Substitutions in an antibody Fv modelled against a 2Fe-2S ferredoxin-type protein

The starting design was an antibody Fv that had no well-defined seat on its target, a 2Fe-2S ferredoxin-type domain-containing protein from Burkholderiales. Every structure and statement about binding here came from computation rather than experiment.

Target sequence: MSGTFTVRLQRPGADPLQFEAPADLPVLLAAERAGLTMESSCRNGTCRSCICFMDAGSVAYRIAWPGLSLDEKREGWILPCVAYATADLQLSLPL

Starting design: VH: EVQLVQSGAEVKKPGSSVKVSCKASGYNFLFYSVSWVRQAPGQGLEWMGEIITFAGTPYYAQKFQGRVTITADESTSTAYMELSSLRSEDTAVYYCARSPPFARRMKYWGQGTLVTVSS VL: NFMLTQPHSVSESPGKTVTISCTRSSGSVDSYPVQWYQQRPGSAPTTVIYRGTERQSGVPDRFSGSIDSSSNSASLTISGLKTEDEADYYCQSGDFDEGIAVFGGGTKLTVL

Computed backbone of the complex, before any changes:
């Protein structure tokens, strides 16, 4: 039930980073607790400024309508501000 | 509708350079990388590199490091691949492809640009 | 750096099943998602399978992808083989830490 997952994060022009994401905390907040800065604005899943690509792993949302189309979800785009890790993650930032 | 439209075929002499363009439309250009892949006649696909369009950061396959330059122009939604010091073995069809950052998946491809290197 | 090794060619009769392998030389196939592309002569490649097992929209469900961790390989399986499946097939993967992509050498599928 509860657990902690490892998130590996790749960013343009920088070495990959790693942080721990508790299963009961949105990925964005876990990154911030680890001292990382990720782009965000609304933090409620509507503005998409926190969007990143999930190359591996899985997430769940506790809101009914994250601001992602079905095609985006299938491709692997996630909103870390409202996404909860359900496995270890590999994430890539576009910015 | 996602589209990638490449510049036309080119014939080049050995030792020269070629610059191929790839104009993107139908999506947010800054959210996706543009990868460049070539295919020599009768040969397989060969990844050359990509550009993370928002950051302007390129990544190159080791084989092409030092000869290839990949750039992007946000204002025109166009990526460019320039290959220098051309040799006959650089004769190939050059494709651009849209992928998520760091060349994860190339779902949408340009039509290809034939570059022929001959004396 | 790593390599993806595919058989050069495979052949099988219509209606039968073919499996094309893709073996990764270093790094785990479980950690680095594998894509499969189909290429017909004179055409750009098209995606068939992504993230190892997911079918691209519009691809018939007789195409499937799988991952075998013990052999560090991915496989593309085509059941109910049809003559229009005759094409070159490429696997592709990346290296998260190096920021690169690599294609396998390609497999020519012949339907006899």
């Amino acid at each position: 039930m509860s657990g902690t997952f490892t998130v590996r994060l790749q960013r343009p022009g920088a070495d990959p980073l790693q942080f721990e994401a508790p299963a009961d905390l949105p990925v964005l907040l876990a990154a911030e607790r680890a001292g990382l800065t990720m782009e965000s604005s609304c933090r409620n899943g509507t503005c998409r400024s926190c969007i990143c690509f999930m190359d591996a792993g899985s997430v769940a949302y506790r809101i009914a309508w994250p601001g992602l189309s079905l095609d985006e979800k299938r491709e692997g785009w996630i909103l870390p501000c409202v996404a909860y890790a359900t496995a270890d993650l590999q994430l890539s930032l576009p910015l | 509708e996602v589209q990638l439209v490449q510049s036309g075929a080119e014939v080049k002499k050995p030792g020269s350079s070629v610059k191929v363009s790839c104009k993107a439309s139908g999506y947010n250009f800054l959210f996706y990388s543009v990868s460049w892949v070539r295919q020599a006649p009768g040969q397989g696909l060969e990844w050359m590199g990509e550009i993370i369009t928002f950051a302007g950061t390129p990544y190159y396959a080791q084989k092409f490091q030092g000869r290839v330059t990949i750039t992007a122009d946000e204002s025109t939604s166009t990526a460019y691949m320039e290959l220098s010091s051309l040799r006959s073995e650089d004769t190939a069809v050059y494709y651009c492809a849209r992928s998520p950052p760091f060349a994860r998946r190339m779902k949408y491809w340009g039509q290809g640009t034939l570059v022929t290197v001959s004396s | 750096n790593f390599m993806l090794t595919q058989p050069h060619s495979v052949s099988e009769s219509p209606g039968k099943t073919v499996t094309i392998s893709c073996t990764r030389s270093s790094g785990s196939v479980d950690s680095y998602p594998v894509q499969w592309y189909q290429q017909r002569p004179g055409s750009a490649p098209t995606t068939v399978i992504y993230r190892g097992t997911e079918r691209q929209s519009g691809v018939p469900d007789r195409f499937s992808g799988s991952i075998d961790s013990s052999s560090n390989s991915a496989s593309l399986t085509i059941s109910g083989l049809k003559t229009e499946d005759e094409a070159d097939y490429y696997c592709q993967s990346g290296d998260f830490d190096e920021g690169i992509a690599v294609f396998g050498g390609g497999t020519k599928l012949t339907v006899l």

HC and LC mark the antibody's heavy and light chains. Residues are numbered sequentially along each chain, not by an antibody convention. Each design was built from and compared with the baseline, the best design up to that point.

The first design, LC F96→E in CDR-L3, had lower predicted affinity than the start. A negative charge replaced an aromatic ring, but neither version settled on the target clearly enough for contacts to explain the result.

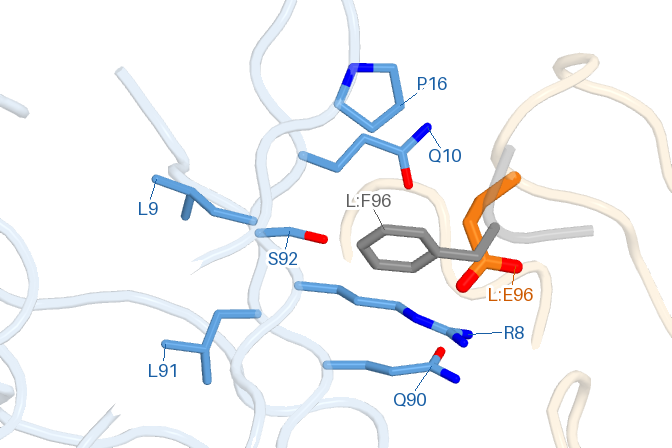
LC F96→E with target R8, Q10 and Q90, showing the old side chain in gray, the new one in orange and target residues in blue. Only one of the repeated predictions is pictured each time, with dashes for its possible hydrogen bonds; a bond that most other predictions lack is treated as absent in the text.

With LC F96→Q, predicted affinity decreased. The pose was again uncertain, but glutamine is neutral and shaped much like glutamate, so charge alone seemed unlikely to account for both losses.

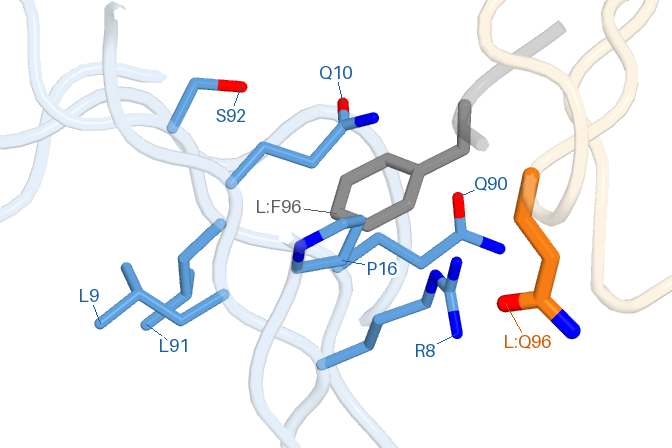
LC F96→Q with target R8, Q10 and Q90.

HC P100→Q in CDR-H3 lowered predicted affinity. Proline restricts the backbone, so glutamine may have loosened the loop, although there were no dependable contacts to examine.

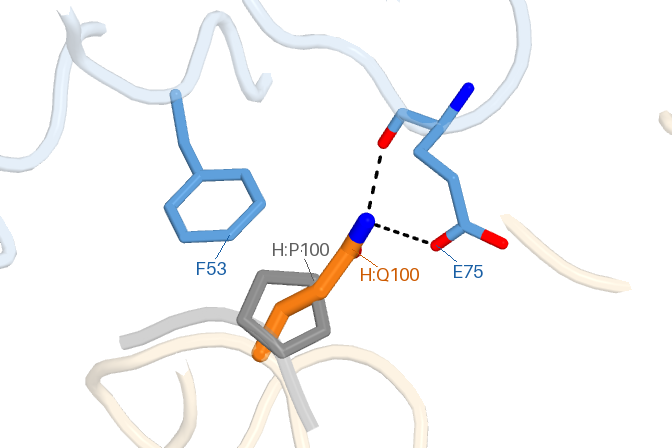
HC P100→Q with target F53 and E75.

For HC Y59→H + HC F102→Q + LC Y50→G, predicted affinity was lower. Large aromatic side chains were replaced in CDR-H2, CDR-H3 and the LC framework at once, and with the pose unresolved, none could be singled out.

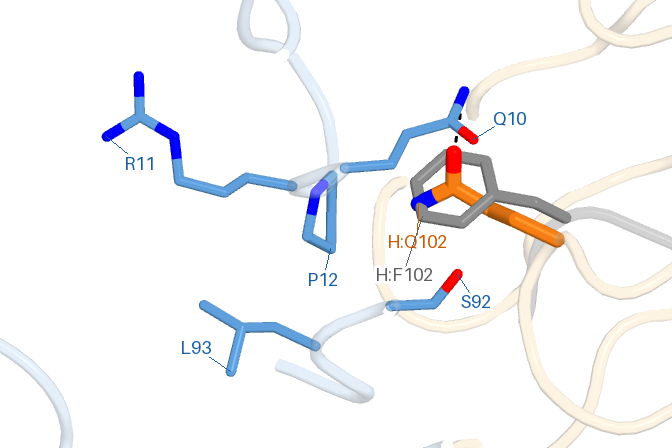
HC F102→Q with target Q10, R11, P12 and S92.

Predicted affinity decreased with HC I52→L in CDR-H2. Leucine is the same size as isoleucine but branches farther from the backbone. Shape may therefore have mattered, though no reliable placement showed how.

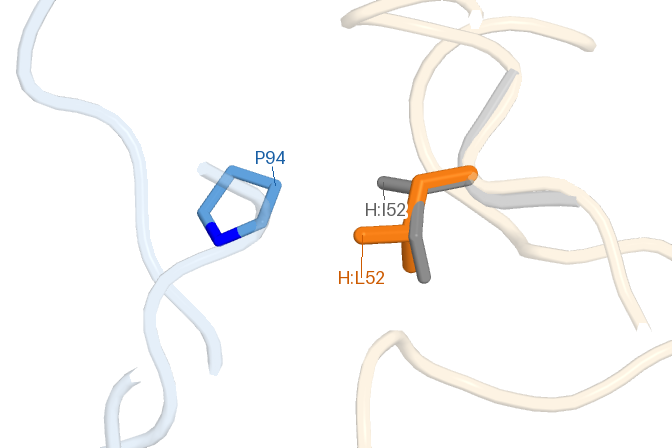
HC I52→L with target P94, the old binder laid onto the new pose.

HC Y59→L + HC F102→S + LC D97→L gave lower predicted affinity. The design removed rings from CDR-H2 and CDR-H3 and a negative charge from CDR-L3. Its position on the target was uncertain, leaving the cause open.

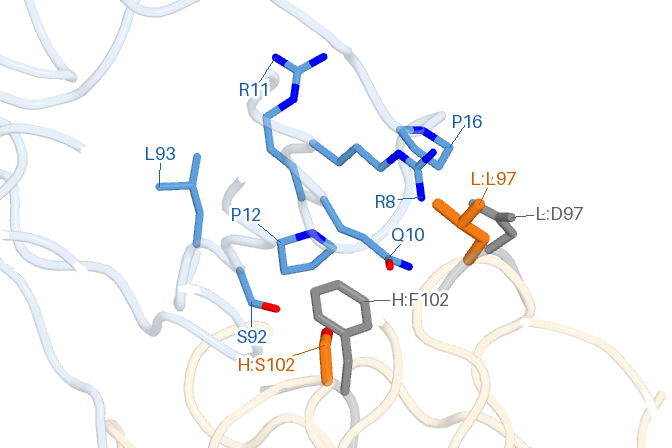
HC F102→S and LC D97→L with target R8, Q10, P12 and S92.

After LC F96→A, predicted affinity was lower. Alanine cut the side chain back to a methyl group without adding polarity. Contacts remained undefined, but together with the glutamate and glutamine results, this suggested that the position benefited from nonpolar bulk.

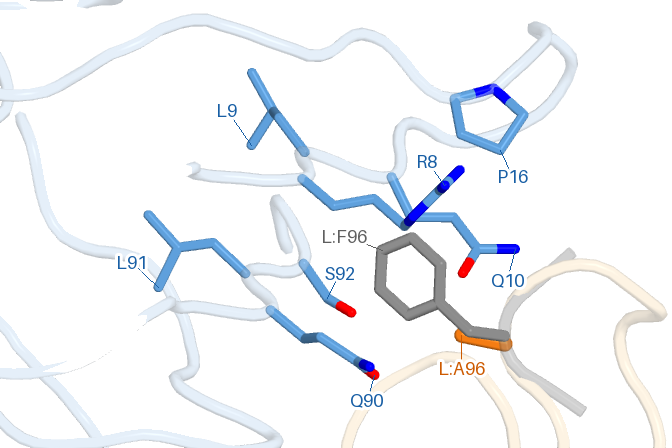
LC F96→A with target R8, Q10 and Q90.

LC Y32→W in CDR-L1 decreased predicted affinity. Tryptophan enlarged the ring system and removed the hydroxyl, and without a settled pose either change could have been responsible.

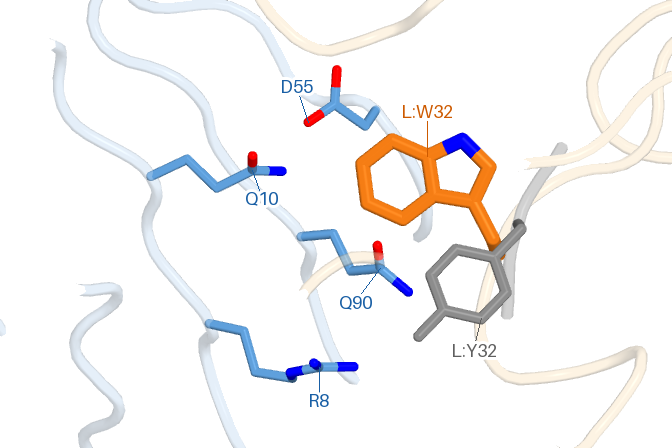
LC Y32→W with target R8, Q10, D55 and Q90.

HC Y32→M + HC T57→Y + HC R104→Y left predicted affinity about the same, and the start remained the baseline. The substitutions spanned all three HC loops without yielding a clear pose. Each may have mattered little, or their effects may have cancelled.

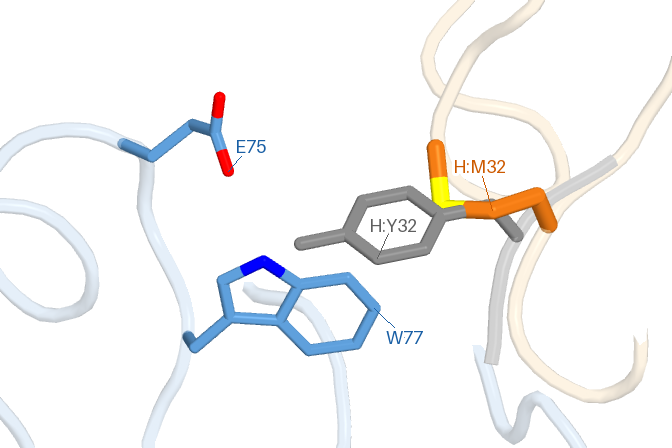
HC Y32→M with target E75 and W77.

With HC T57→Y + HC F102→Q + LC D97→V, predicted affinity decreased. CDR-H2 gained a ring, CDR-H3 lost one, and CDR-L3 lost a carboxylate. No trustworthy contacts were available to separate these effects.

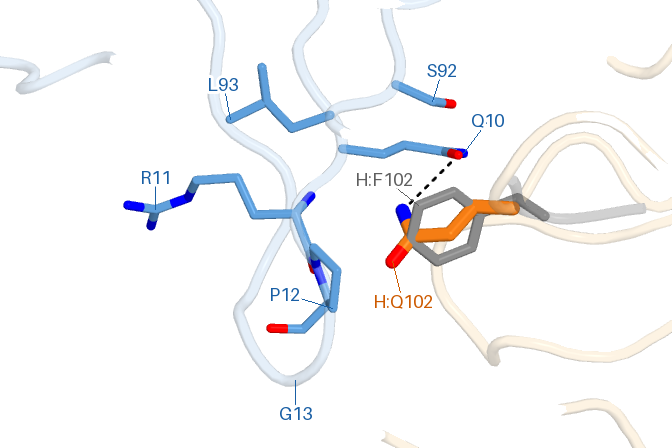
HC F102→Q with target Q10, R11, P12, G13 and S92.

On its own, HC F102→S lowered predicted affinity. Although the pose stayed uncertain, this isolated the cost of putting a small polar residue in place of the CDR-H3 ring. Losing that ring had plausibly contributed to the earlier losses in combination too.

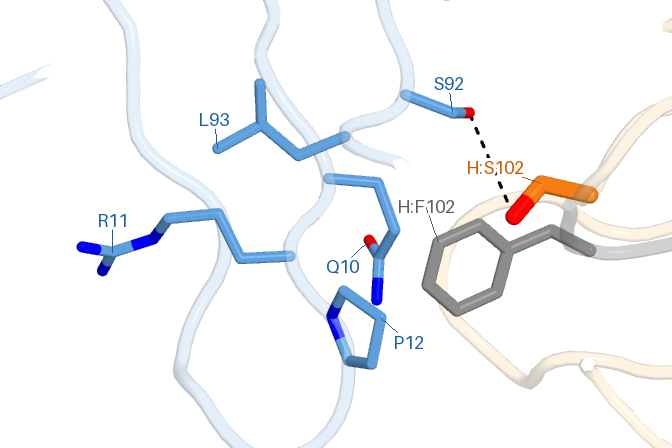
HC F102→S with target Q10, R11, P12 and S92.

Predicted affinity was essentially unchanged by HC Y32→A + HC F54→R + LC Y50→S, which were not kept. In this model, HC R54 in CDR-H2 lay against target L95, while HC A32 and LC S50 made no consistent contact with the target. The baseline offered no firm contacts for comparison.

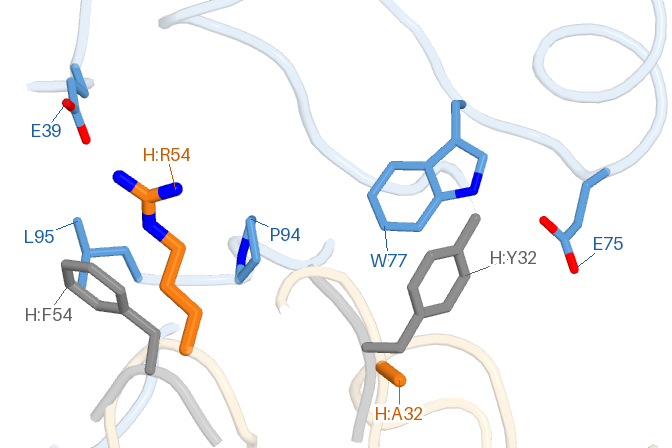
HC F54→R and HC Y32→A with target E75, W77, P94 and L95.

With HC F31→M in CDR-H1, predicted affinity increased, and this design became the baseline. Where the phenylalanine version had lacked a definite placement, methionine rested against target I51 and W77. Its flexible, nonpolar chain may have fitted this hydrophobic patch more easily than a rigid ring.

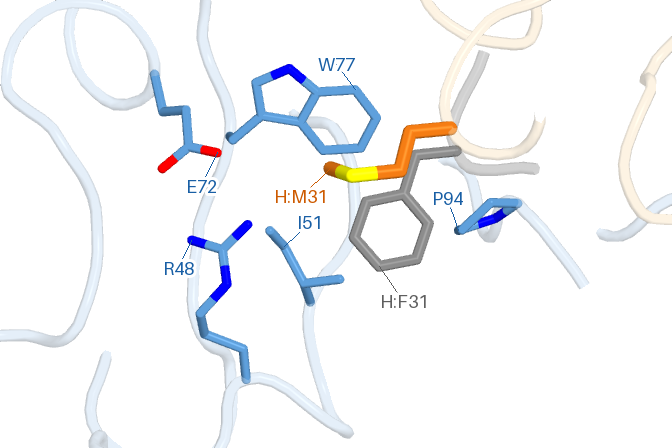
HC F31→M with target I51, W77 and P94.

HC F54→L gave higher predicted affinity and joined HC M31 in the baseline. Phenylalanine had contacted target L95, whereas leucine reached both P94 and L95, and nearby HC I52 gained contact with target P94. The smaller side chain probably let CDR-H2 fit more closely around the target's C-terminal end.

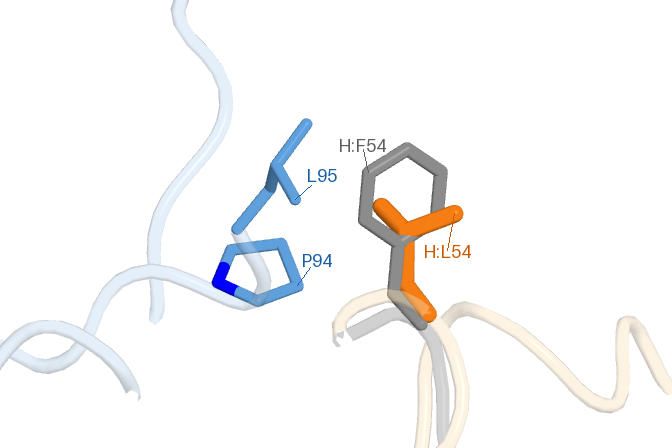
HC F54→L with target P94 and L95.

For HC L30→W + HC M31→V + HC A55→V, predicted affinity was far lower. In the baseline, HC L30 had grazed target P94, HC M31 had leaned on target W77, and HC A55 had sat against target P12 and L95. The new design lost that defined pose. Added bulk at HC 30 or 55 may have crowded the interface, or valine may have lacked methionine's reach, but the effects could not be separated.

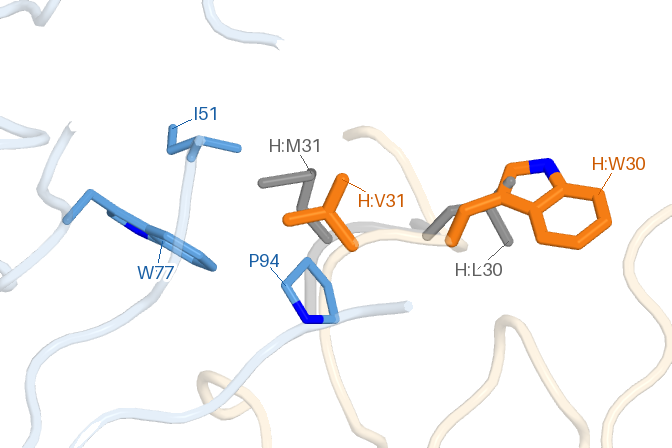
HC M31→V and HC L30→W with target I51, W77 and P94.

HC Y32→F + HC R105→N + LC F96→Y decreased predicted affinity sharply. HC Y32 had lain against target E75 and W77 and hydrogen-bonded to both, while HC R105 had hydrogen-bonded to the backbone of target E75. LC F96 had contacted target R8, Q10 and Q90, with its backbone bonded to Q10. No reliable pose survived. Removing the HC tyrosine hydroxyl and shortening the arginine could have undone the polar anchoring around target E75, though the new hydroxyl at LC 96 might also have contributed.

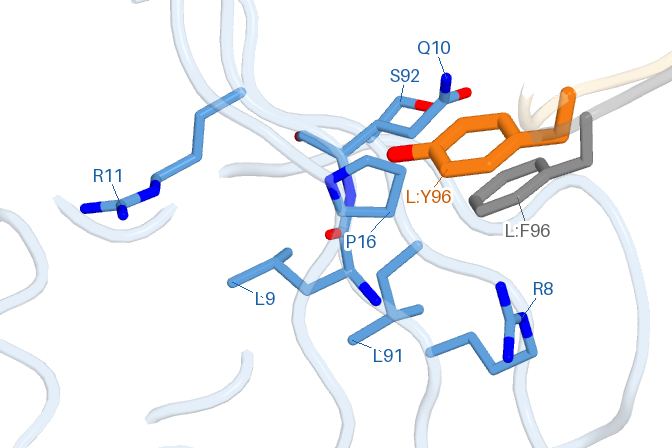
LC F96→Y with target R8, Q10 and S92, the variant laid onto the earlier design's pose.

Predicted affinity was lower with HC A55→T. Alanine had touched target P12 and L95, but threonine kept only P12, and HC I52 lost its contact with target P94. A branched side chain may have nudged CDR-H2 away from a tight spot, a reading also consistent with the earlier design containing HC V55.

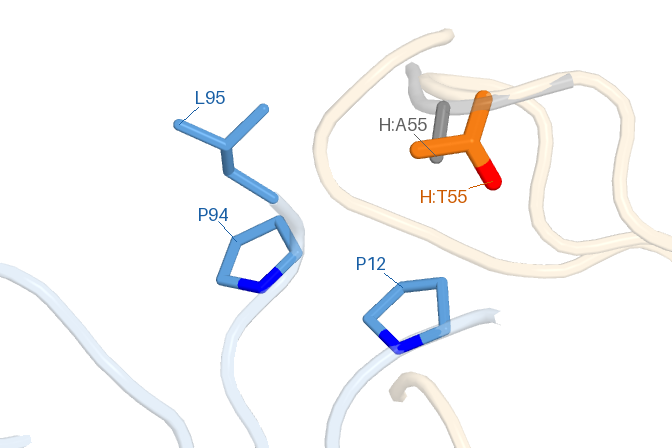
HC A55→T with target P12, P94 and L95.

With HC L54→G + LC R51→K + LC F96→L, predicted affinity increased, and all three substitutions entered the baseline. Glycine only brushed target P94 and L95, where leucine had made fuller contact. In CDR-L2, arginine had skimmed target D55, A56 and G57, whereas lysine hydrogen-bonded to the D55 backbone. LC L96 stayed against target Q10 and Q90 but gave up the R8 contact and the backbone bond to Q10.

Elsewhere, HC P101 gained contact with target F53 and S92, while HC I52 left target P94 and HC R105 lost its bond to the target E75 backbone. The smaller side chains may have allowed the Fv to resettle around CDR-H3, but no individual substitution could be credited.

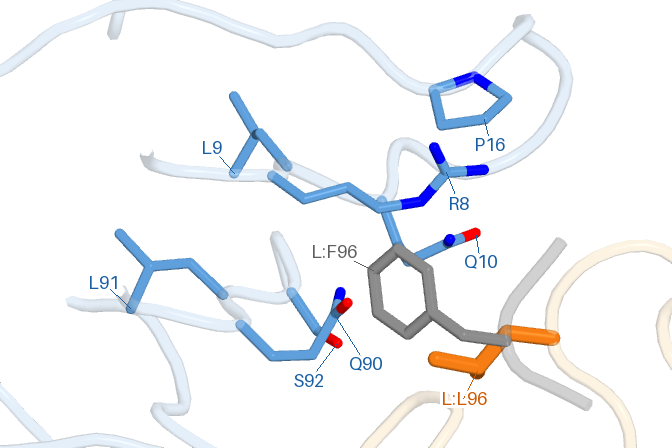
LC F96→L with target R8, Q10 and Q90.

This last design was the best overall, with a confidently modelled interface and far higher predicted affinity than the start. Its net substitutions were HC F31→M + HC F54→G + LC R51→K + LC F96→L.

Final design: VH: EVQLVQSGAEVKKPGSSVKVSCKASGYNFLMYSVSWVRQAPGQGLEWMGEIITGAGTPYYAQKFQGRVTITADESTSTAYMELSSLRSEDTAVYYCARSPPFARRMKYWGQGTLVTVSS VL: NFMLTQPHSVSESPGKTVTISCTRSSGSVDSYPVQWYQQRPGSAPTTVIYKGTERQSGVPDRFSGSIDSSSNSASLTISGLKTEDEADYYCQSGDLDEGIAVFGGGTKLTVL

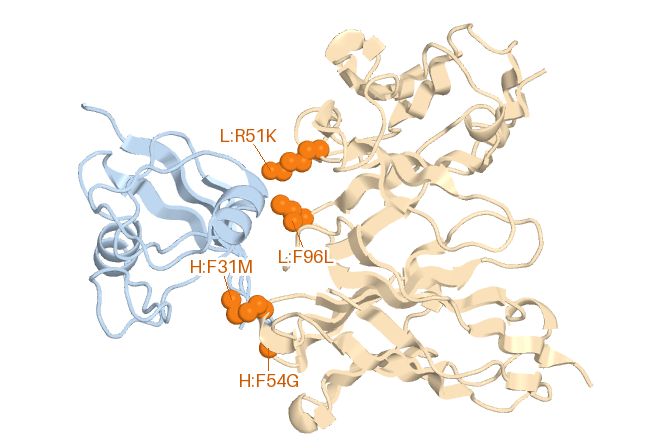
The whole final complex, with the target in pale blue, the binder in pale orange and side chains that differ from the start as orange spheres.

Against this target, the predictions favored a nonpolar core built on CDR-H3. HC P100 and P101 covered target F53, and P101 also reached target W77, S92 and P94, bonding to S92 through its backbone. The ring of HC F102 lay across target Q10, R11, P12 and S92. Beside them, the target's I51 and W77 patch was better served by a flexible methionine at HC 31 than by phenylalanine.

Polar partners surrounded that core in the final model, although most were never varied alone. HC Y32 hydrogen-bonded to target E75 and W77, HC Y59 to the backbone of target G13, and LC K51 to the backbone of target D55. Salt bridges paired HC R98 with target E75, HC R105 with target D55, and LC D97 with target R8, which argued for keeping those charges.

Around target P12, P94 and L95, the predictions favored a compact CDR-H2, with isoleucine at HC 52, alanine at HC 55 and something smaller than phenylalanine at HC 54. Against target Q10 and Q90, they favored a sizeable nonpolar residue at LC 96, either phenylalanine or, in the final combination, leucine. The changes to avoid, by the same predictions, were small or polar residues at LC 96 and HC 102, glutamine at HC 100, branching at HC 55 and tryptophan at LC 32.